The target is an HPt domain-containing protein from Rhodobacterales: MNPAPLCTLFNTLADHDAEDIVCRALQDIAIKLDHLQTSRRIGAFSEIPAPAKRMGAIADQIGLTEVALVARHTATAAEMRCGVALGATIARLERAFDAAVSHVWDFRDYA

The starting design is a 66-residue minibinder: SEELYERGEEVVDRAIKDDPRLFDKLLEIAQETGDELEQFKQLAELIENPEIKAELEEVIEKLEAQ

Folding the sequences together gives this model.
Amino acid sequence: MNPAPLCTLFNTLADHDAEDIVCRALQDIAIKLDHLQTSRRIGAFSEIPAPAKRMGAIADQIGLTEVALVARHTATAAEMRCGVALGATIARLERAFDAAVSHVWDFRDYA
Amino acid sequence: SEELYERGEEVVDRAIKDDPRLFDKLLEIAQETGDELEQFKQLAELIENPEIKAELEEVIEKLEAQ
Repeated sequence: MNPAPLCTLFNTLADHDAEDIVCRALQDIAIKLDHLQTSRRIGAFSEIPAPAKRMGAIADQIGLTEVALVARHTATAAEMRCGVALGATIARLERAFDAAVSHVWDFRDYA
Repeated sequence: SEELYERGEEVVDRAIKDDPRLFDKLLEIAQETGDELEQFKQLAELIENPEIKAELEEVIEKLEAQ
């Protein structure tokens, strides 16, 4: 995790404004993750690269570097139509996102 | 059977975390075969970590028994 983006948000904005930005980013990532899981399950590989890349960009903006990296691997696996790699990276993306959600709210609680 | 494939994918994730070179190797394997069981088998040959290798081999064995 890169702490700089979250530190900047909470140092330059009121807490509720920073929390709103982070909450919206996390919700967008969660929606895209659900879309990736559904697309993988039904074999719609072509539906995966764009939302995975967008997820990676959002994750970078709030410092979720592992989520961003794994999202890019997910896009590559789908582009190359590698079902095993795609399944592995989506599973890791789920775990990385869950860990990231916990970590992000530790910043909020630090006062 | 789907549960075994999901188990295999989780083992593969741990293998790639342990040895990141395996991601590109797996993509290369997938260009040679679309069969996921064969992909597991070929990747298992490349895993150096004996515990992770054994885990994937166990999944492969159970998949072949079905």

The site is mostly helical. Target residues Met80, Cys82, Gly83, Val84, Ala85, Gly87 and Ala88 form a largely nonpolar patch, bordered by His73, Thr76, Arg40, Arg92 and Arg95, and three binder helices lie against it. All structures and binding outcomes here are predictions from a modelled interface, not measurements. Each mutant is compared with the parent sequence, the best design up to that point.

L27Y, in binder helix 2, is predicted to diminish binding sharply. Leu27 rests against target Met80 and Cys82, whereas the tyrosine mutant cannot be placed reliably on the target. The larger, rigid ring probably does not fit.

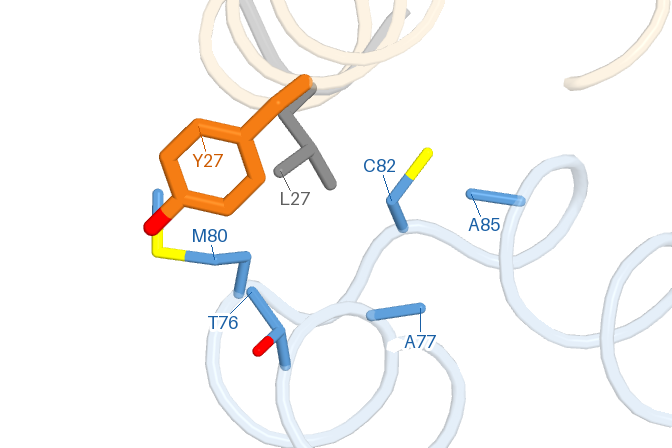
L27Y overlaid on the parent pose near target Met80 and Cys82, with the old side chain gray, the new one orange and target residues blue. In every panel, a dashed line is a polar contact in that particular model; only those that persist from model to model count as bonds in the text.

V12W, in helix 1, comes out far behind in the prediction. Val12 sits against target Val84 and Ala88, and with tryptophan no dependable complex emerges, suggesting too little room for an indole.

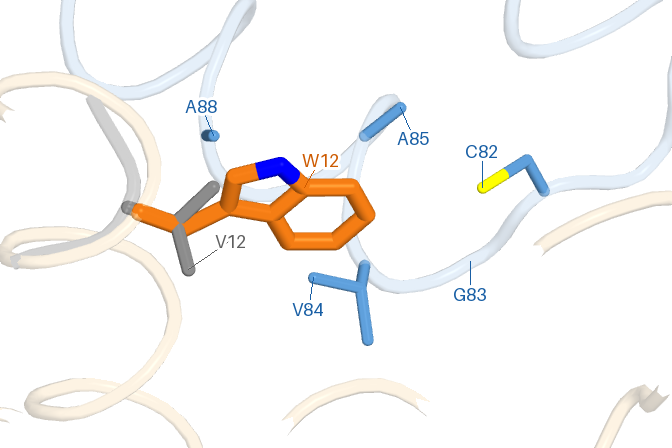
V12W overlaid on the parent pose, with target Val84, Ala85 and Ala88.

With F23L, in helix 2, predicted binding falls steeply. Phe23 lies against target His73 and Thr76, while the mutant's position on the target is uncertain. Leucine is also hydrophobic, so the reach or flat face of the ring may be what matters.

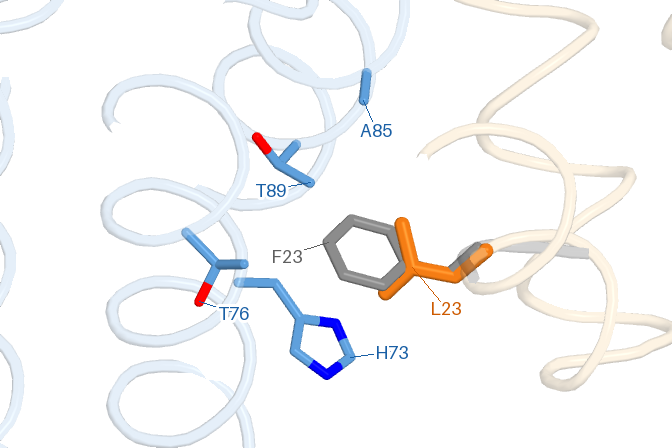
F23L overlaid on the parent pose, with target His73, Thr76 and Thr89.

A30R, also in helix 2, is predicted to diminish binding greatly. The Ala30 methyl meets target Cys82, and the mutant has no well-defined binding mode. A long, charged side chain is probably hard to accommodate so close to the target.

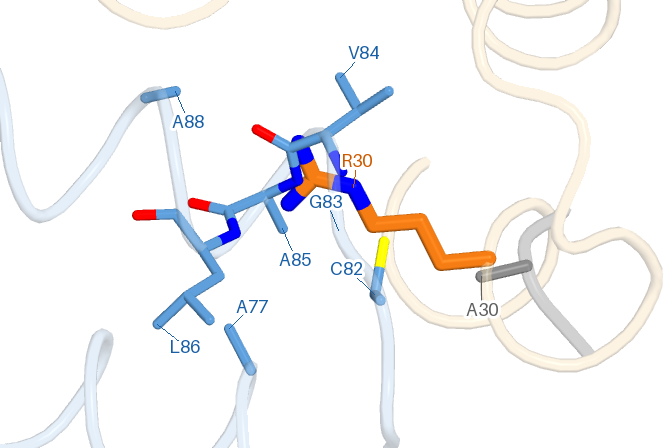
A30R overlaid on the parent pose, with target Cys82, Gly83 and Val84.

E6R, in helix 1, leaves predicted binding about the same and is not retained. Glu6 has no consistent target contact, while Arg6 brings a positive charge near target Arg40. A flexible side chain at the rim may be able to limit that repulsion.

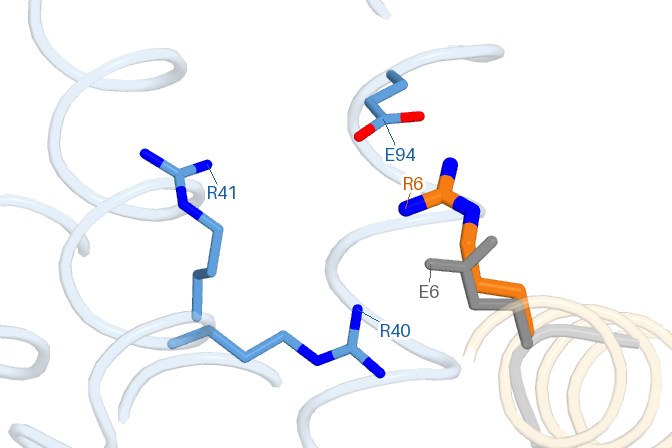
E6R with target Arg40, Arg41 and Glu94.

E36N, in helix 3, comes out roughly level in the prediction, so the parent sequence stands. Glu36 forms a salt bridge with target Arg40 and touches Gly83 and Val84. Asn36 keeps only the Val84 contact, and binder Gln31 loses its hydrogen bond to the target Met80 backbone. The lost interactions appear dispensable in this setting.

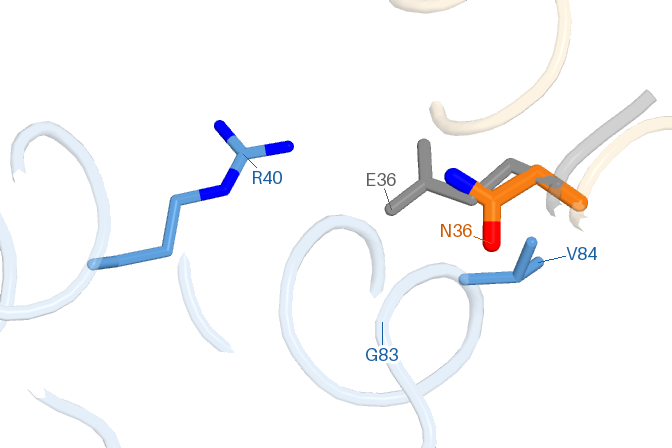
E36N with target Arg40, Gly83 and Val84.

A30G is predicted to boost binding greatly, and this mutant becomes the parent sequence. Where alanine rested on target Cys82, glycine only grazes it. Elsewhere, binder Phe23 gains contact with target Thr89, binder Leu27 exchanges target Cys82 for Ala77, and binder Gln39 forms a hydrogen bond to the target Val84 backbone. Glycine usually costs helix stability, but removing the methyl may let the binder settle more closely around the Cys82 loop, which would also fit the result with arginine.

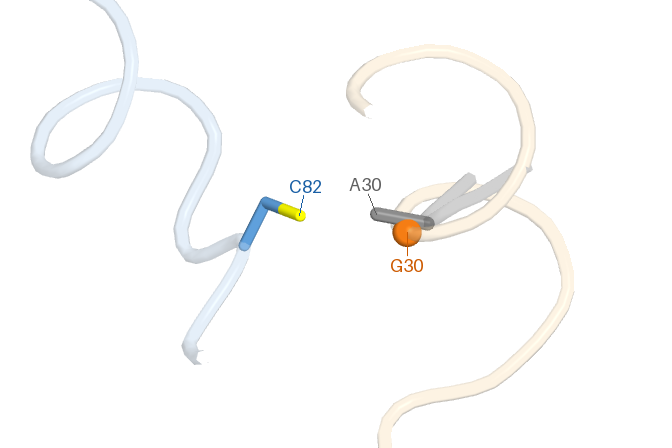
A30G with target Cys82.

E36P comes out behind the new parent sequence in the prediction. Pro36 gives up the salt bridge to target Arg40 and the contact with Gly83, and hardly reaches Val84. Since asparagine was tolerated without the bridge, the likelier causes are reduced Val84 packing or the backbone constraint that proline places on helix 3.

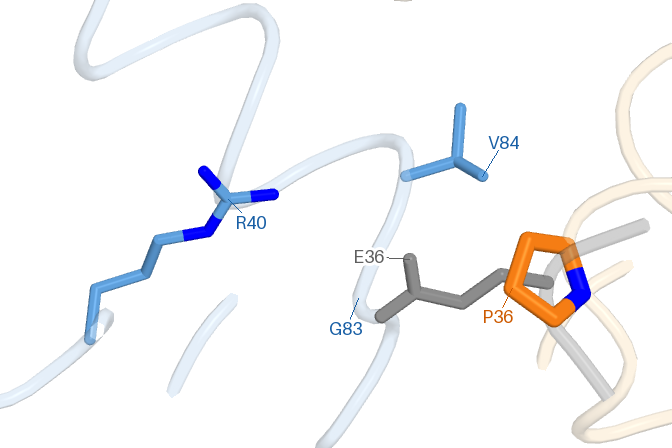
E36P with target Arg40, Gly83 and Val84.

For D13H, in helix 1, the prediction is a large loss of binding. Asp13 lies against target Arg92 and pairs with Arg95. His13 touches target Ala88 and Arg92 but makes no salt bridge, suggesting that packing cannot replace a negative charge beside these arginines.

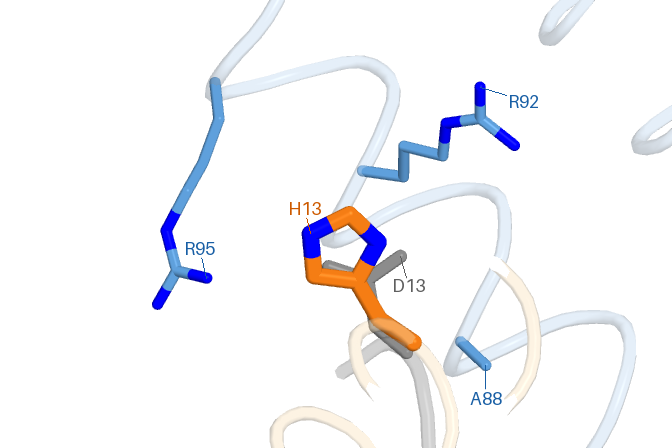
D13H with target Ala88, Arg92 and Arg95.

D13Y is also predicted to diminish binding, though less severely. Tyr13 likewise contacts target Ala88 and Arg92 and forfeits the Arg95 bridge. Binder Phe23 shifts from target Thr89 to Thr76, and binder Glu36 loses its bridge to target Arg40. The missing carboxylate is the probable common cause, although the contacts do not show why tyrosine costs less than histidine.

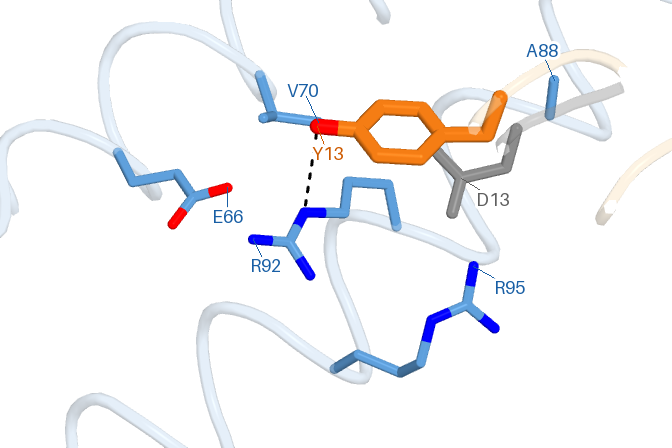
D13Y with target Ala88, Arg92 and Arg95.

E9Y, in helix 1, comes out ahead in the prediction and joins A30G in the parent sequence. Glu9 pairs with target Arg40 and touches Gly87, whereas Tyr9 lies across Arg40, Val84 and Gly87. Binder Glu6 now forms a salt bridge with Arg40, and binder Glu36 loses its own. The gain may come from a ring covering the surface that target Gly87 leaves open, while another acid takes over the charge pairing.

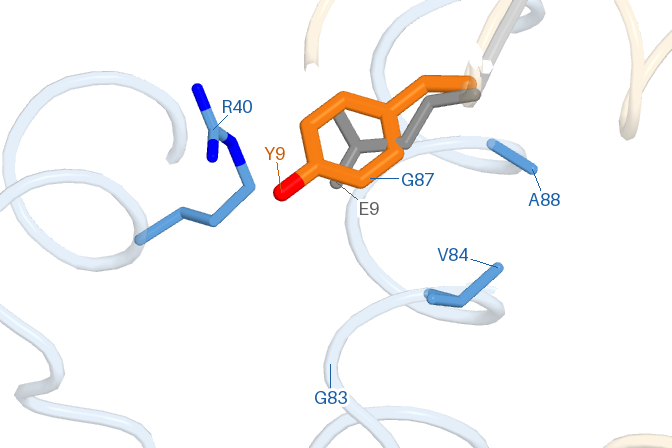
E9Y with target Arg40, Val84 and Gly87.

L26R, in helix 2, falls far behind this parent sequence in the prediction. Leu26 nestles against target Cys82, Val84 and Ala85, and the mutant yields no trustworthy arrangement of the two proteins. Burying a charge on this nonpolar patch is likely to be costly.

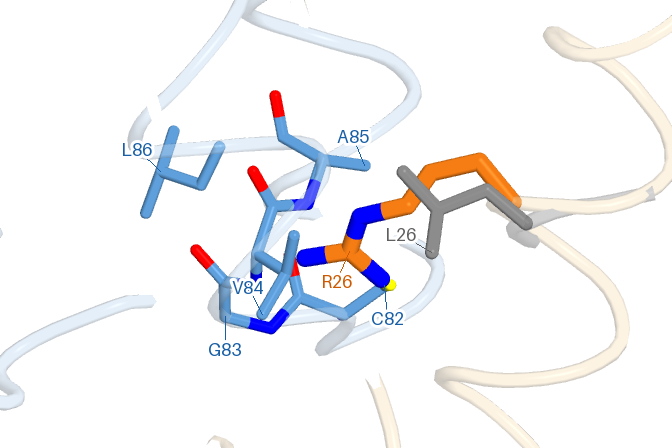
L26R overlaid on the parent pose, with target Cys82, Val84 and Ala85.

V12I is predicted to diminish binding sharply. Val12 touches target Val84 and Ala88, but Ile12 retains only Ala88. Binder Leu26 loses target Cys82, binder Glu36 loses target Gly83, and the hydrogen bond from binder Gln39 to the Val84 backbone disappears. New packing and a salt bridge between binder Glu10 and target Arg95 do not compensate. Taken with V12W, this suggests a space so tight that even an extra methylene disturbs the surrounding interface.

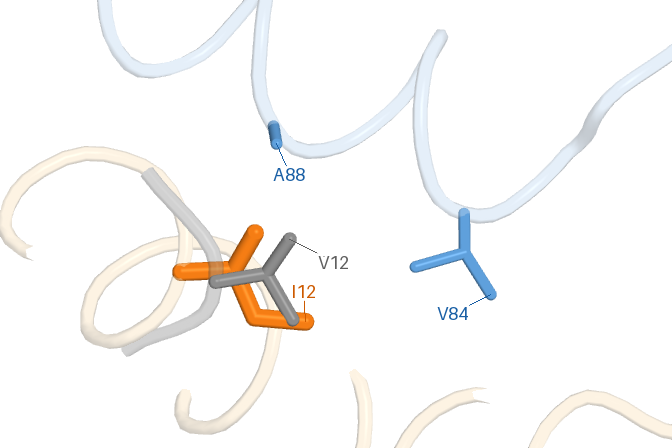
V12I with target Val84 and Ala88.

E36H comes out behind in the prediction. His36 touches target Gly83 and Val84 just as Glu36 does, and binder Glu10 gains a salt bridge to target Arg95, so the contacts do not explain the loss.

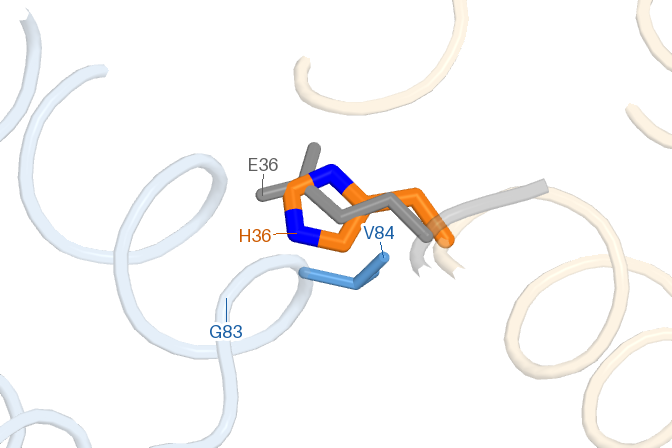
E36H with target Gly83 and Val84.

Predicted binding diminishes with L27Q. Leu27 now contacts target Ala77 and Met80, while Gln27 keeps only Met80. A polar amide probably suits this nonpolar surface less well than leucine does.

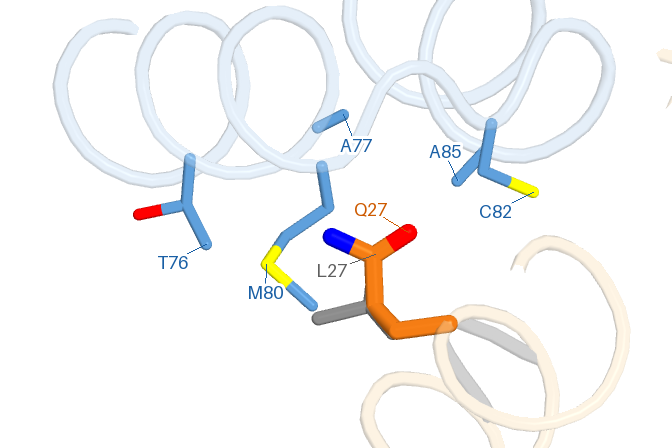
L27Q with target Ala77, Met80 and Cys82.

Y9R trails the parent sequence by a wide margin in the prediction. Arg9 still touches target Gly87 but lacks the tyrosine's packing against Arg40 and Val84, and it places a positive charge near Arg40. Lost packing and repulsion probably both contribute, at a position more closely engaged with the target than position 6.

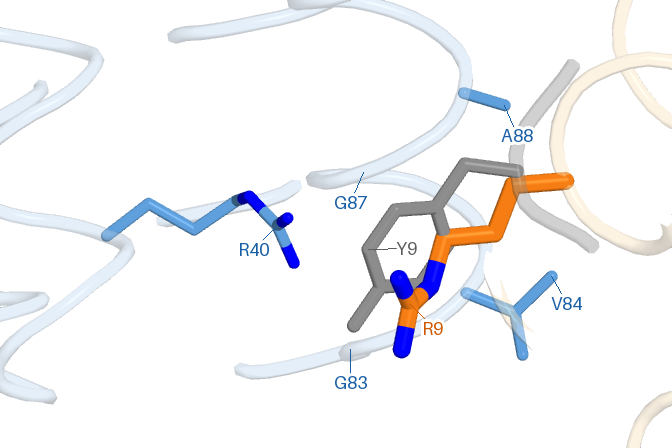
Y9R with target Arg40, Val84 and Gly87.

L26F is predicted to diminish binding greatly. Leu26 fits against target Cys82, Val84 and Ala85, whereas the phenylalanine mutant finds no reliable placement. Together with L26R, this implies that the position depends on leucine's size and shape as well as its hydrophobicity.

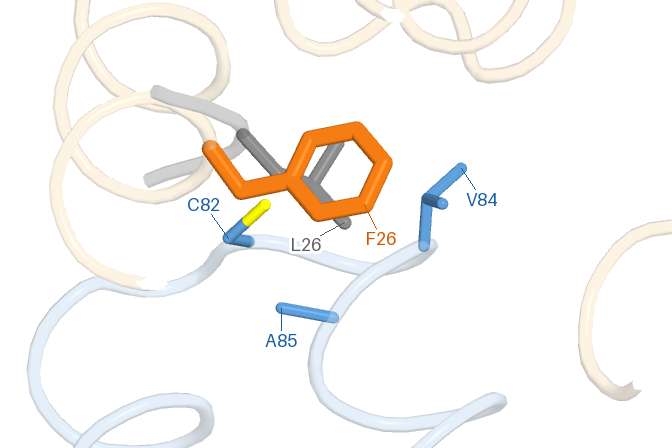
L26F overlaid on the parent pose, with target Cys82, Val84 and Ala85.

The best design in the series carries E9Y and A30G and comes out far ahead of the starting design in the prediction, with a confidently modelled interface.

Its sequence is: SEELYERGYEVVDRAIKDDPRLFDKLLEIGQETGDELEQFKQLAELIENPEIKAELEEVIEKLEAQ

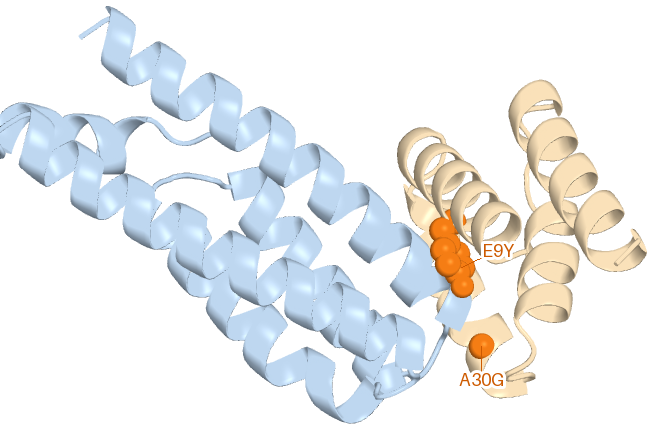
The whole final complex, with the target pale blue, the binder pale orange and the changes E9Y and A30G as orange spheres.

The predictions favor a binder that fits closely around target Cys82, Val84 and Ala88, using valine at binder position 12, leucine at 26 and glycine at 30. Beside these, they favor a mid-sized aliphatic residue, Leu27, against target Ala77 and Met80, an aromatic Phe23 against target His73 and Thr89, and Tyr9 across target Arg40, Val84 and Gly87. The charge that appears to matter most is that of binder Asp13, which pairs with target Arg92 and Arg95 in the final model. Binder Gln31 and Gln39 add hydrogen bonds to the target backbone and binder Phe40 meets target Val84, although no mutant tests them.

The predictions argue against added bulk at binder positions 12, 26 and 30, tyrosine or glutamine at 27, loss of the ring at 23, loss of the acid at 13, and arginine at 9. Position 36 accepts glutamate or, in the starting design, asparagine, but fares worse with proline or histidine. Position 6 tolerates charge reversal in the starting design, which may no longer hold once Glu6 pairs with target Arg40.